# Design review: a minibinder for a bacterial IS200-like transposase domain

The target was a bacterial transposase IS200-like domain-containing protein.

Target sequence: MLKRYEHRPAHLLLNNASYFITGSIYLKRHLLNDQLKEQLTALLQQTFTEFSWTLEHWVVLNNHYHLMAFSHKGEDLPKIIGRVHYQSGQLIRKAYPSNLPAWWNYWDYCPRDEKDYLIHLNYLLNNPVKHGYTKNLADYPFSSFHQHIEKVGRENLRRQFSDNPKYQSLILTEDDF

Starting binder sequence: MTFLEILAELKRRAFREGDEDLLREARRALSRYYRKHPNPMSPEAIAAEQMVHEMVQFFERLR

Predicted starting complex, target first:
Amino acid sequence: MLKRYEHRPAHLLLNNASYFITGSIYLKRHLLNDQLKEQLTALLQQTFTEFSWTLEHWVVLNNHYHLMAFSHKGEDLPKIIGRVHYQSGQLIRKAYPSNLPAWWNYWDYCPRDEKDYLIHLNYLLNNPVKHGYTKNLADYPFSSFHQHIEKVGRENLRRQFSDNPKYQSLILTEDDF
Amino acid sequence: MTFLEILAELKRRAFREGDEDLLREARRALSRYYRKHPNPMSPEAIAAEQMVHEMVQFFERLR
């Protein structure tokens, strides 16, 4: 199944729901070096916690990130992402001075059921392989993959991927660069 | 053709034809460029990002 979705003008602000979130560096520029990836990850974790959301999964690449988060108040999402992009944008501009914005907009999607959640989780976790950063996910450090495999175990993770293969054909327009 | 010449041609065609698919092509070309040339502050990278930014602005004004 090929799935495409766009940023919608009116966000569905769902409480106590899972959100798949993507943020991209403006023009998909590769501005996130290793130190900036660590700093961005820390800001994401801190800010979601401050709003009582649970950041369940994350991956940070050179020019974008994907998150899986469980909401408290869905209305908080623009505030959370706005704060992270403002603070990380200051760090990015300090490292790479530019008149251009650091970040493009963000977009979000609420998985419709458990199967859809697992398809998107597999997409998130596999993203470093998809974009050619690594051949083995264990070798990519800027991902919640390591905590996830320790929690669920290698066999359960293998089944998660094999039972939910549609992540391989998922097309996200903002991520296909 | 050089990378900057390719982007310049995509920009010229996009402005002439009003074809937003050419902006998508330019963004993909820029993404491939960054994979091979990781320095975002090189003169070539700065020129390339400026061209693609101008294409973005053009199509935003058409809305």

All structures and binding outcomes described here were predicted by computer rather than measured.

## Helices 2 and 3 and the loop between them

Trial 1 swapped binder Glu25 to Ser in helix 2 and His53 to Gln in helix 3, and the pair was predicted to be strongly affinity-reducing. Glu25 had made no lasting contact, whereas His53 had hydrogen-bonded to target Tyr26 and rested against both Tyr26 and Leu100. The variant could not be placed reliably on the target. Losing the histidine ring seemed the likelier cause, although this trial could not separate the swaps.

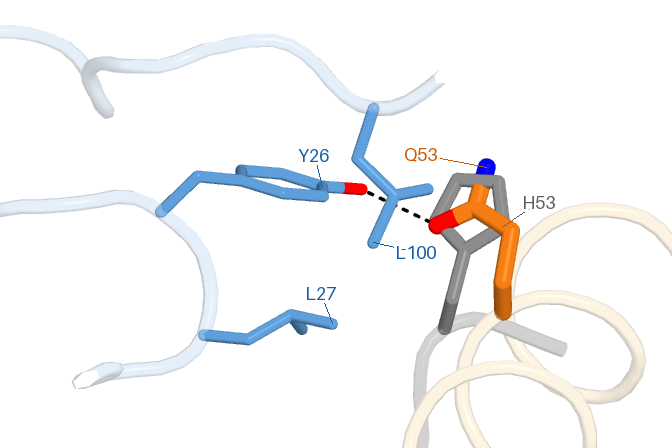
Binder His53 to Gln near target Tyr26, Leu27 and Leu100, with the old side chain gray, the new one orange and target residues blue. In every panel, a dashed line is a polar contact in that particular model; the text follows the consensus of the predictions, so the two can differ.

In trial 2, the Tyr34 to Ser variant, changed in helix 2, was predicted to bind more tightly than the starting design. Tyrosine had lain across target Lys28, Arg29 and His30. Serine still touched Arg29 and His30 and added a hydrogen bond to the His30 backbone. The binder shifted, bringing its Leu30 against target Leu27 and letting its Ser31 bond to the backbone of target Lys28, while its Glu49 left target Leu100. The smaller side chain probably let the helix settle within reach of this target loop's backbone. The variant became the working design.

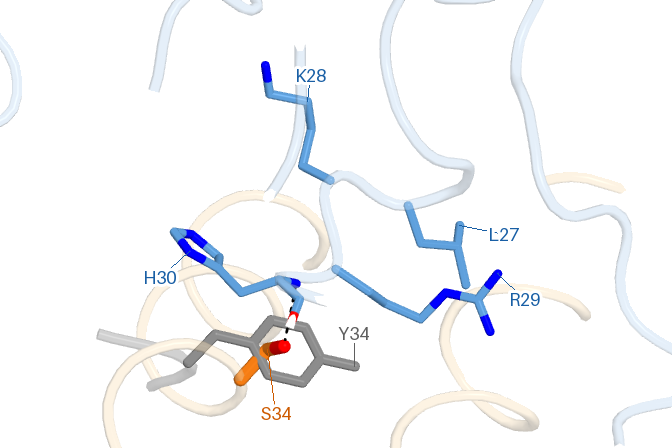
Binder Tyr34 to Ser beside target Leu27, Lys28, Arg29 and His30.

Trial 3 combined Glu20 to Tyr in helix 2 with Pro40 to Leu in the following loop, and the computed effect on binding was strongly negative. Glu20 had no regular partner on the target, but Pro40 had sat against target Leu31 and Tyr96. No dependable binding arrangement emerged. Removing proline may have loosened the loop, though the new tyrosine could also have contributed.

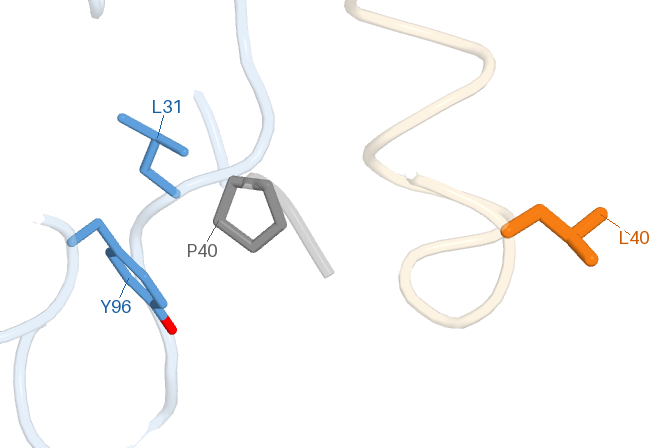
Binder Pro40 to Leu, overlaid on the earlier pose, with target Leu31 and Tyr96.

## The surfaces facing target Tyr26 and Phe177

Trial 4 swapped binder His53 to Tyr alone, which was modelled as sharply affinity-reducing. Where histidine had engaged target Tyr26 and Leu100, the variant gave no trustworthy complex. An aromatic ring was apparently not enough: tyrosine is longer and places its hydrogen-bonding group elsewhere.

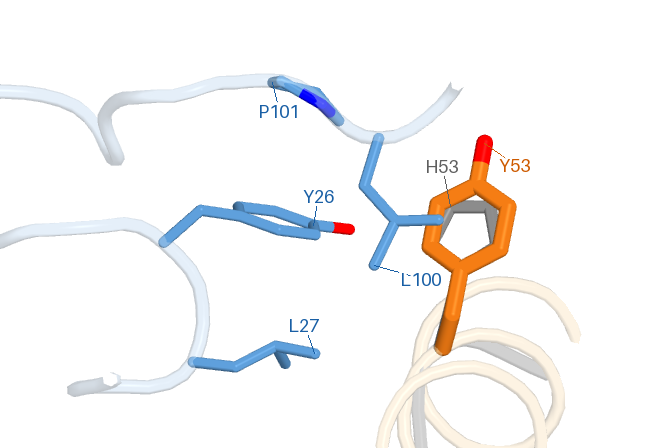
Binder His53 to Tyr near target Tyr26, Leu27, Leu100 and Pro101.

The trial 5 variant, with Arg27 to Met in helix 2 and Glu60 to Asn in helix 3, was predicted to bind far less tightly than the working design. Arg27 had leaned on target Phe177, and Glu60 had formed a salt bridge with target Lys3. With both charges removed, the binder's placement became uncertain. Losing the salt bridge was a possible cause, but neither swap was tested alone.

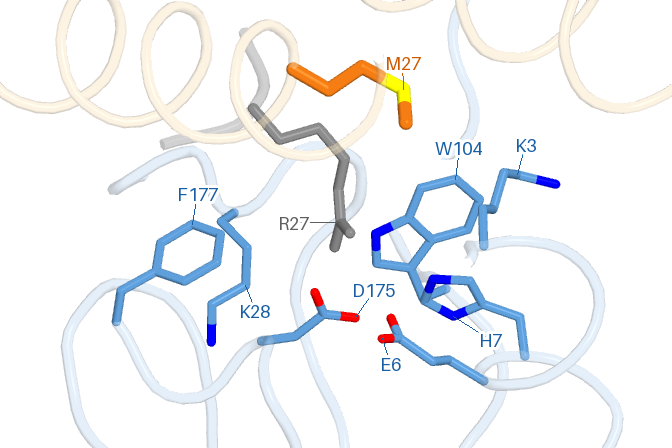
Binder Arg27 to Met, overlaid on the earlier pose, with target Lys28, Trp104, Asp175 and Phe177.

In trial 6, the predicted effect of binder Arg24 to Tyr with Glu60 to Tyr was heavily negative. Arg24, in helix 2, had only grazed target Glu174, while Glu60 had paired with target Lys3. No reliable pose remained. Trials 5 and 6 both removed Glu60, which suggested, without proving, that its charge mattered.

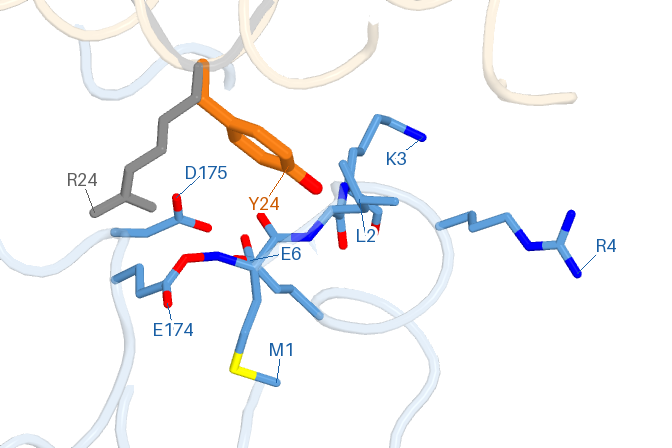
Binder Arg24 to Tyr, overlaid on the earlier pose, with target Lys3, Arg4, Glu174 and Asp175.

Trial 7, binder His53 to Met, was computed to be strongly affinity-reducing. Methionine can fill hydrophobic space but cannot reproduce histidine's hydrogen bond to target Tyr26, and the variant found no convincing position. Taken with glutamine and tyrosine, this suggested that the site needed histidine's particular combination of compact ring and polar geometry.

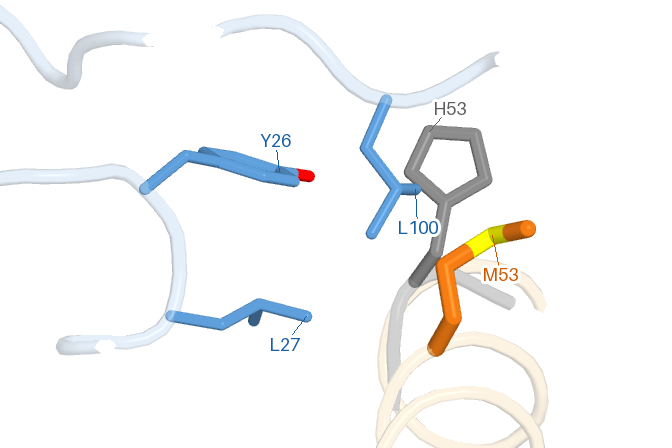
Binder His53 to Met near target Tyr26, Leu27 and Leu100.

Trial 8 paired binder Arg27 to Lys with His53 to Met, and the variant was expected to bind much less tightly than the working design. The old contacts with target Phe177, Tyr26 and Leu100 gave way to an uncertain complex. His53 to Met had done as much alone, so little could be learned about lysine.

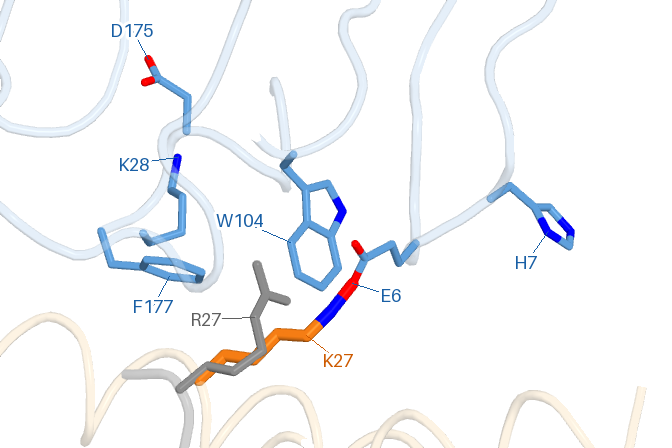
Binder Arg27 to Lys near target Lys28, Trp104, Asp175 and Phe177.

## Helix 3 beside target Trp104 and Arg29

Trial 9 swapped binder Val56 to Asn, with a large negative effect on predicted binding. Valine had nestled against target Trp104, and the variant could not be docked with confidence. A polar amide was probably a poor partner for the broad, mostly nonpolar indole ring.

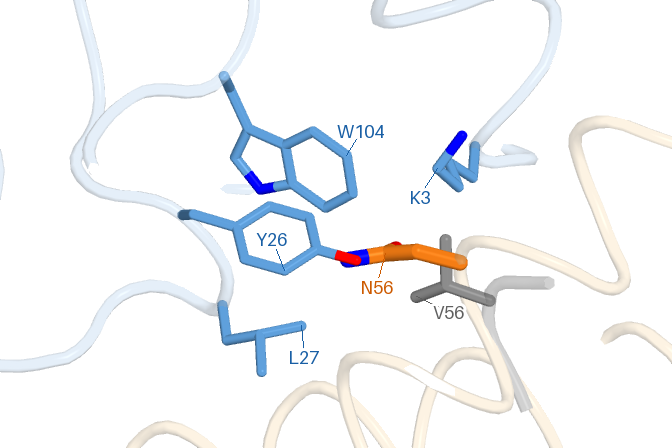
Binder Val56 to Asn, overlaid on the earlier pose, with target Tyr26, Leu27 and Trp104.

Trial 10, binder Val56 to Leu, was modelled as affinity-neutral. Leucine kept the contact with target Trp104 and also reached Tyr26. Hydrophobic character seemed to matter more than added reach, and the working design kept valine.

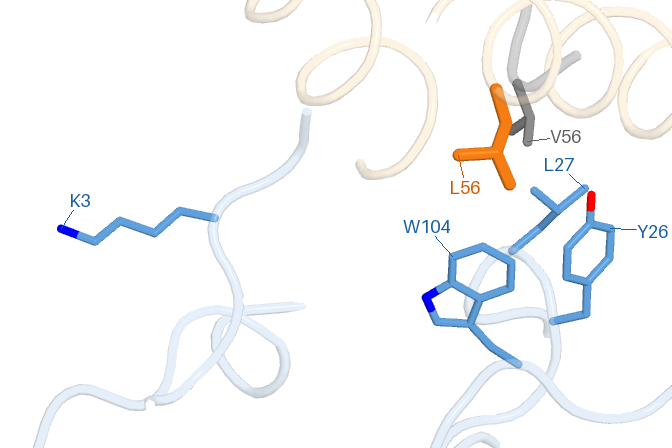
Binder Val56 to Leu near target Tyr26, Leu27 and Trp104.

In trial 11, the binder's Glu49 to Phe variant was predicted to bind about as tightly as the working design. Phenylalanine stayed against target Arg29 but gave up the salt bridge. The pose moved, and binder Ser31 lost its hydrogen bonds to target Lys28 and His30. Aromatic packing against arginine may have compensated, though the contacts did not fully explain the tie. Glu49 was retained.

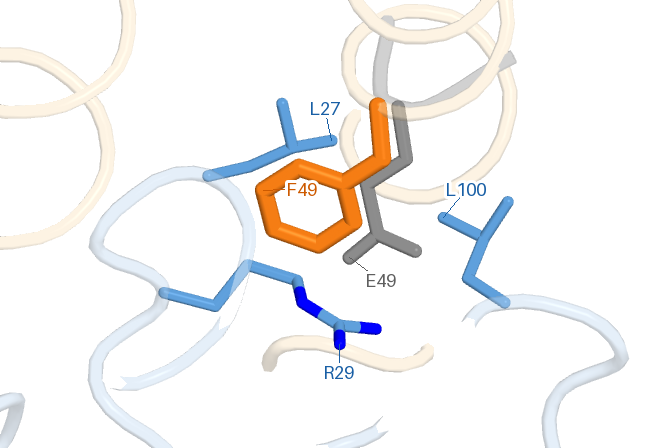
Binder Glu49 to Phe near target Leu27, Arg29 and Leu100.

## The connecting loop and the end of helix 2

Trial 12 swapped Asn39 to Gln and Met41 to Pro in the binder's loop, and the computed effect on binding was strongly positive. Asn39 had made no persistent contact, but the longer Gln39 hydrogen-bonded to the backbone of target Leu31 and touched Tyr96. Met41 had met target Tyr96 and Pro97, and Pro41 kept Tyr96. Binder Glu49 gained packing and a hydrogen bond with that tyrosine, while binder Pro40 lost its hold on target Leu31 and Tyr96. Glutamine's reach and proline's stiffness may have reorganized the loop, but neither could be credited separately. Both entered the working design.

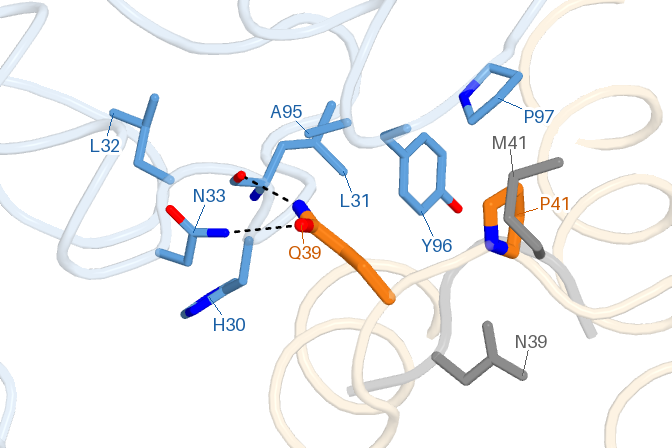
Binder Asn39 to Gln and Met41 to Pro near target Leu31, Ala95, Tyr96 and Pro97.

Trial 13, binder Ser34 to Asn, was predicted to be severely affinity-reducing. Serine had bonded to the backbone of target His30, whereas asparagine only brushed the stretch from Leu27 to His30. Binder Ser31 and Arg35 also lost their bonds to the target backbone at Lys28 and His131, respectively, although binder Arg27 reached target Trp104. As with the original tyrosine, a side chain larger than serine probably hindered a close approach.

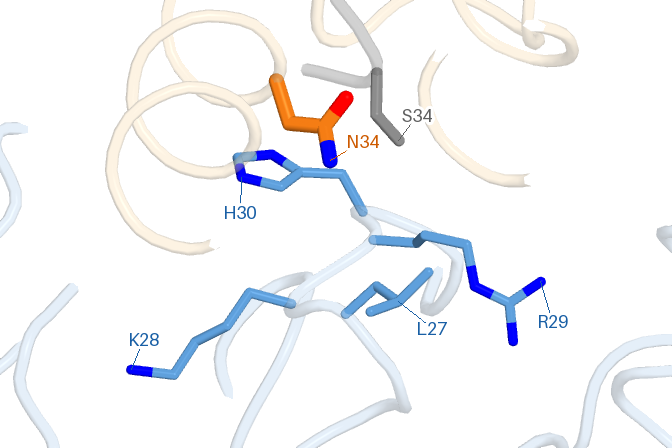
Binder Ser34 to Asn beside target Leu27, Lys28, Arg29 and His30.

## Around the C-terminal ends of binder and target

The trial 14 variant, Arg63 to Lys at the binder's C-terminus, was expected to bind about as tightly as the working design. Neither residue engaged the target consistently, which fitted the tolerance for this conservative swap. A salt bridge appeared between binder Arg27 and target Glu174 without evident benefit, and Arg63 stayed.

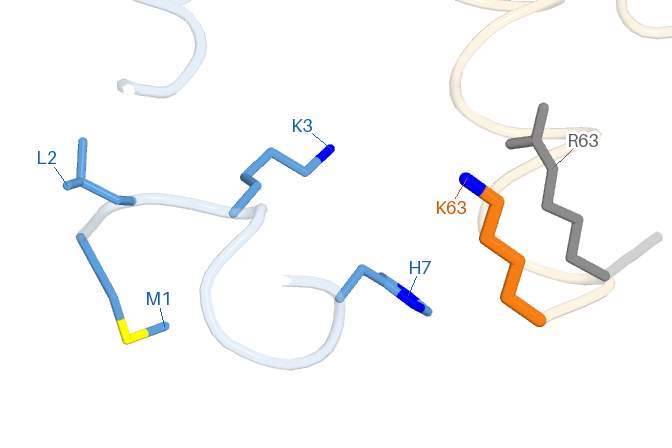
Binder Arg63 to Lys with target Met1, Leu2, Lys3 and His7.

Trial 15 combined Arg27 to His and Arg35 to Asp in helix 2, and the modelled effect on binding was strongly negative. His27 kept target Phe177 and reached target Leu27, trading a salt bridge with Asp175 for a bond to the Asp176 backbone. Arg35 had lain along target His30 and Tyr133 and bonded to the His131 backbone; Asp35 only hydrogen-bonded to His30. The binder shifted, its Ser31 lost its hydrogen bonds, and its Ser34 left target Arg29. Aspartate may have been too short to replace arginine, but either swap could have been responsible.

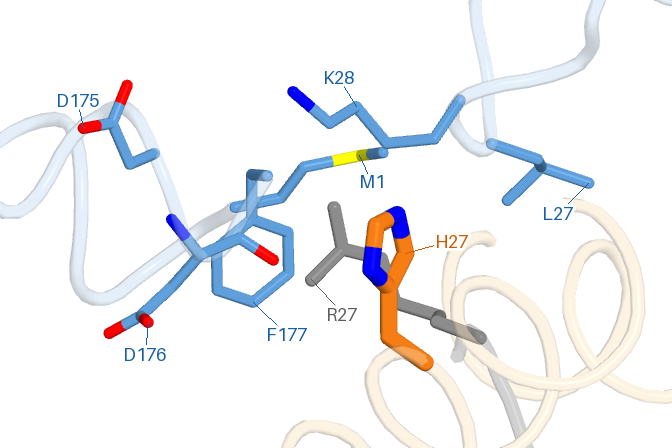
Binder Arg27 to His near target Leu27, Asp175, Asp176 and Phe177.

Trial 16, Arg28 to Ile in helix 2 with Glu49 to Asp in helix 3, was computed to be greatly affinity-reducing. Arg28 had touched target Phe177 and bonded to the Glu174 backbone, while Glu49 had linked target Arg29 and Tyr96. Neither replacement held a contact, the pose changed, and binder Gln39 came away from target Tyr96. Both new side chains were shorter, so lost reach was plausible at either site.

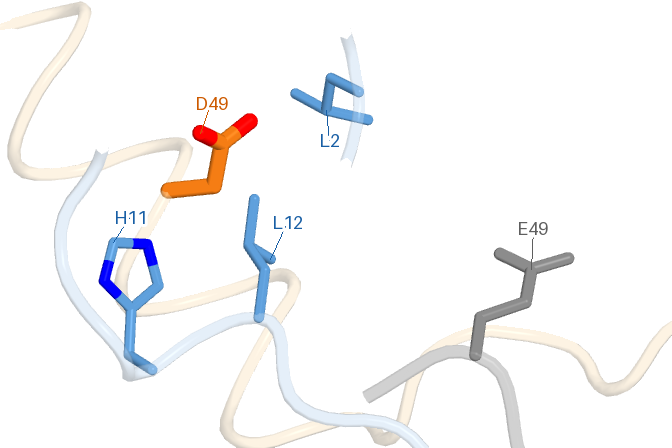
Binder Glu49 to Asp, with the old binder overlaid on the new pose, near target Leu2, His11 and Leu12.

In trial 17, the binder's Arg27 to Leu variant was predicted to bind more tightly than the working design. Arginine had touched target Phe177 and formed a salt bridge with Asp175. Leucine gave up the bridge and settled among target Leu27, Trp104 and Phe177. A branched nonpolar side chain apparently suited this hydrophobic cluster better than a charged one. Methionine, lysine and histidine had each been tried here only alongside another swap, so those trials had not shown that arginine was needed. The leucine was carried forward.

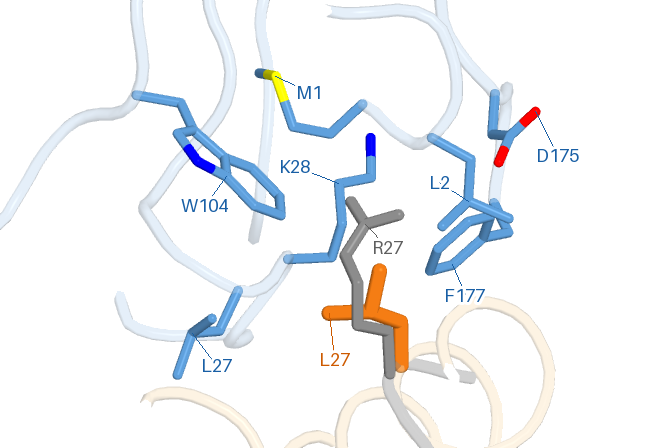
Binder Arg27 to Leu near target Leu27, Trp104, Asp175 and Phe177.

## The patches around target Trp104 and Tyr96

Trial 18 swapped Val56 to Tyr in helix 3, and the predicted effect on binding was neutral. Tyrosine preserved the packing against target Trp104, hydrogen-bonded to it and reached Tyr26, while binder Arg24 gained a salt bridge with target Asp176. As with leucine at position 56, extra contacts brought no clear advantage, perhaps because valine already covered the useful surface. Valine stayed.

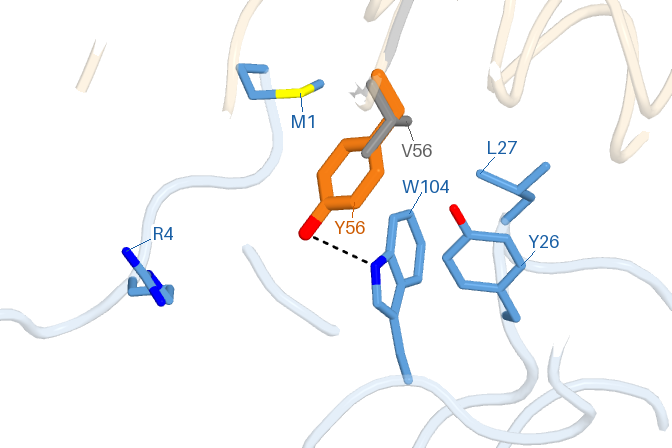
Binder Val56 to Tyr near target Tyr26, Leu27 and Trp104.

Trial 19, Gln39 to Asp in the binder's loop, was modelled as affinity-neutral. Aspartate lost the bond to the backbone of target Leu31 and only skimmed Tyr96, so the contacts did not account for the tie. It hinted that Pro41 had mattered more in trial 12, although that swap was never made alone. Gln39 was kept.

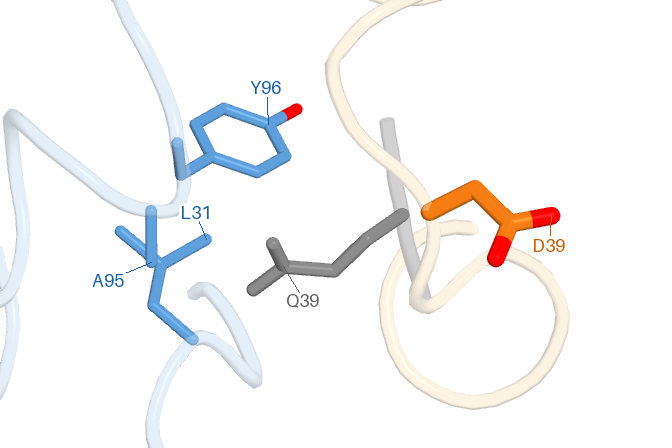
Binder Gln39 to Asp near target Leu31, Ala95 and Tyr96.

## The interface as a whole

The best design came from trial 17 and carried Arg27 to Leu, Tyr34 to Ser, Asn39 to Gln and Met41 to Pro. It was predicted to bind far better than the starting design, with a confidently modelled interface.

Final binder sequence: MTFLEILAELKRRAFREGDEDLLREALRALSRYSRKHPQPPSPEAIAAEQMVHEMVQFFERLR

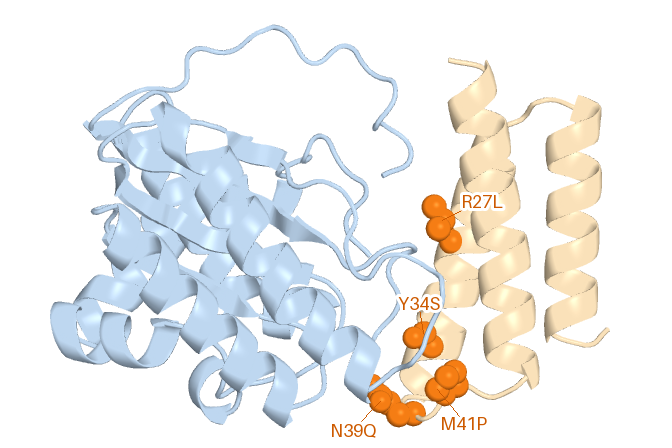
The final complex, with the target pale blue, the binder pale orange and side chains that differ from the start as orange spheres.

Along helix 2, the predictions favored a close approach to the target loop from Leu27 to His30. Binder position 34 did best with a small serine bonding to the target backbone, and worse with tyrosine or asparagine. Binder Ser31 and Arg35 made further backbone bonds, though neither was tested alone. At binder position 27, leucine was preferred to arginine against target Leu27, Trp104 and Phe177.

On helix 3, the predictions favored histidine at position 53, facing target Tyr26 and Leu100; every variant that replaced it fared far worse. Position 56 called for a nonpolar or aromatic side chain against target Trp104, accepting valine, leucine or tyrosine but not asparagine. Position 49 accepted glutamate or phenylalanine beside target Arg29, although phenylalanine was tried only before the loop changed.

In the binder's loop, the predictions favored Gln39 and Pro41 together near target Tyr96, with aspartate also tolerated at position 39. They argued for caution in replacing binder Arg28, Arg35, Pro40 or Glu60, or in shortening Glu49, but those warnings rested only on paired swaps.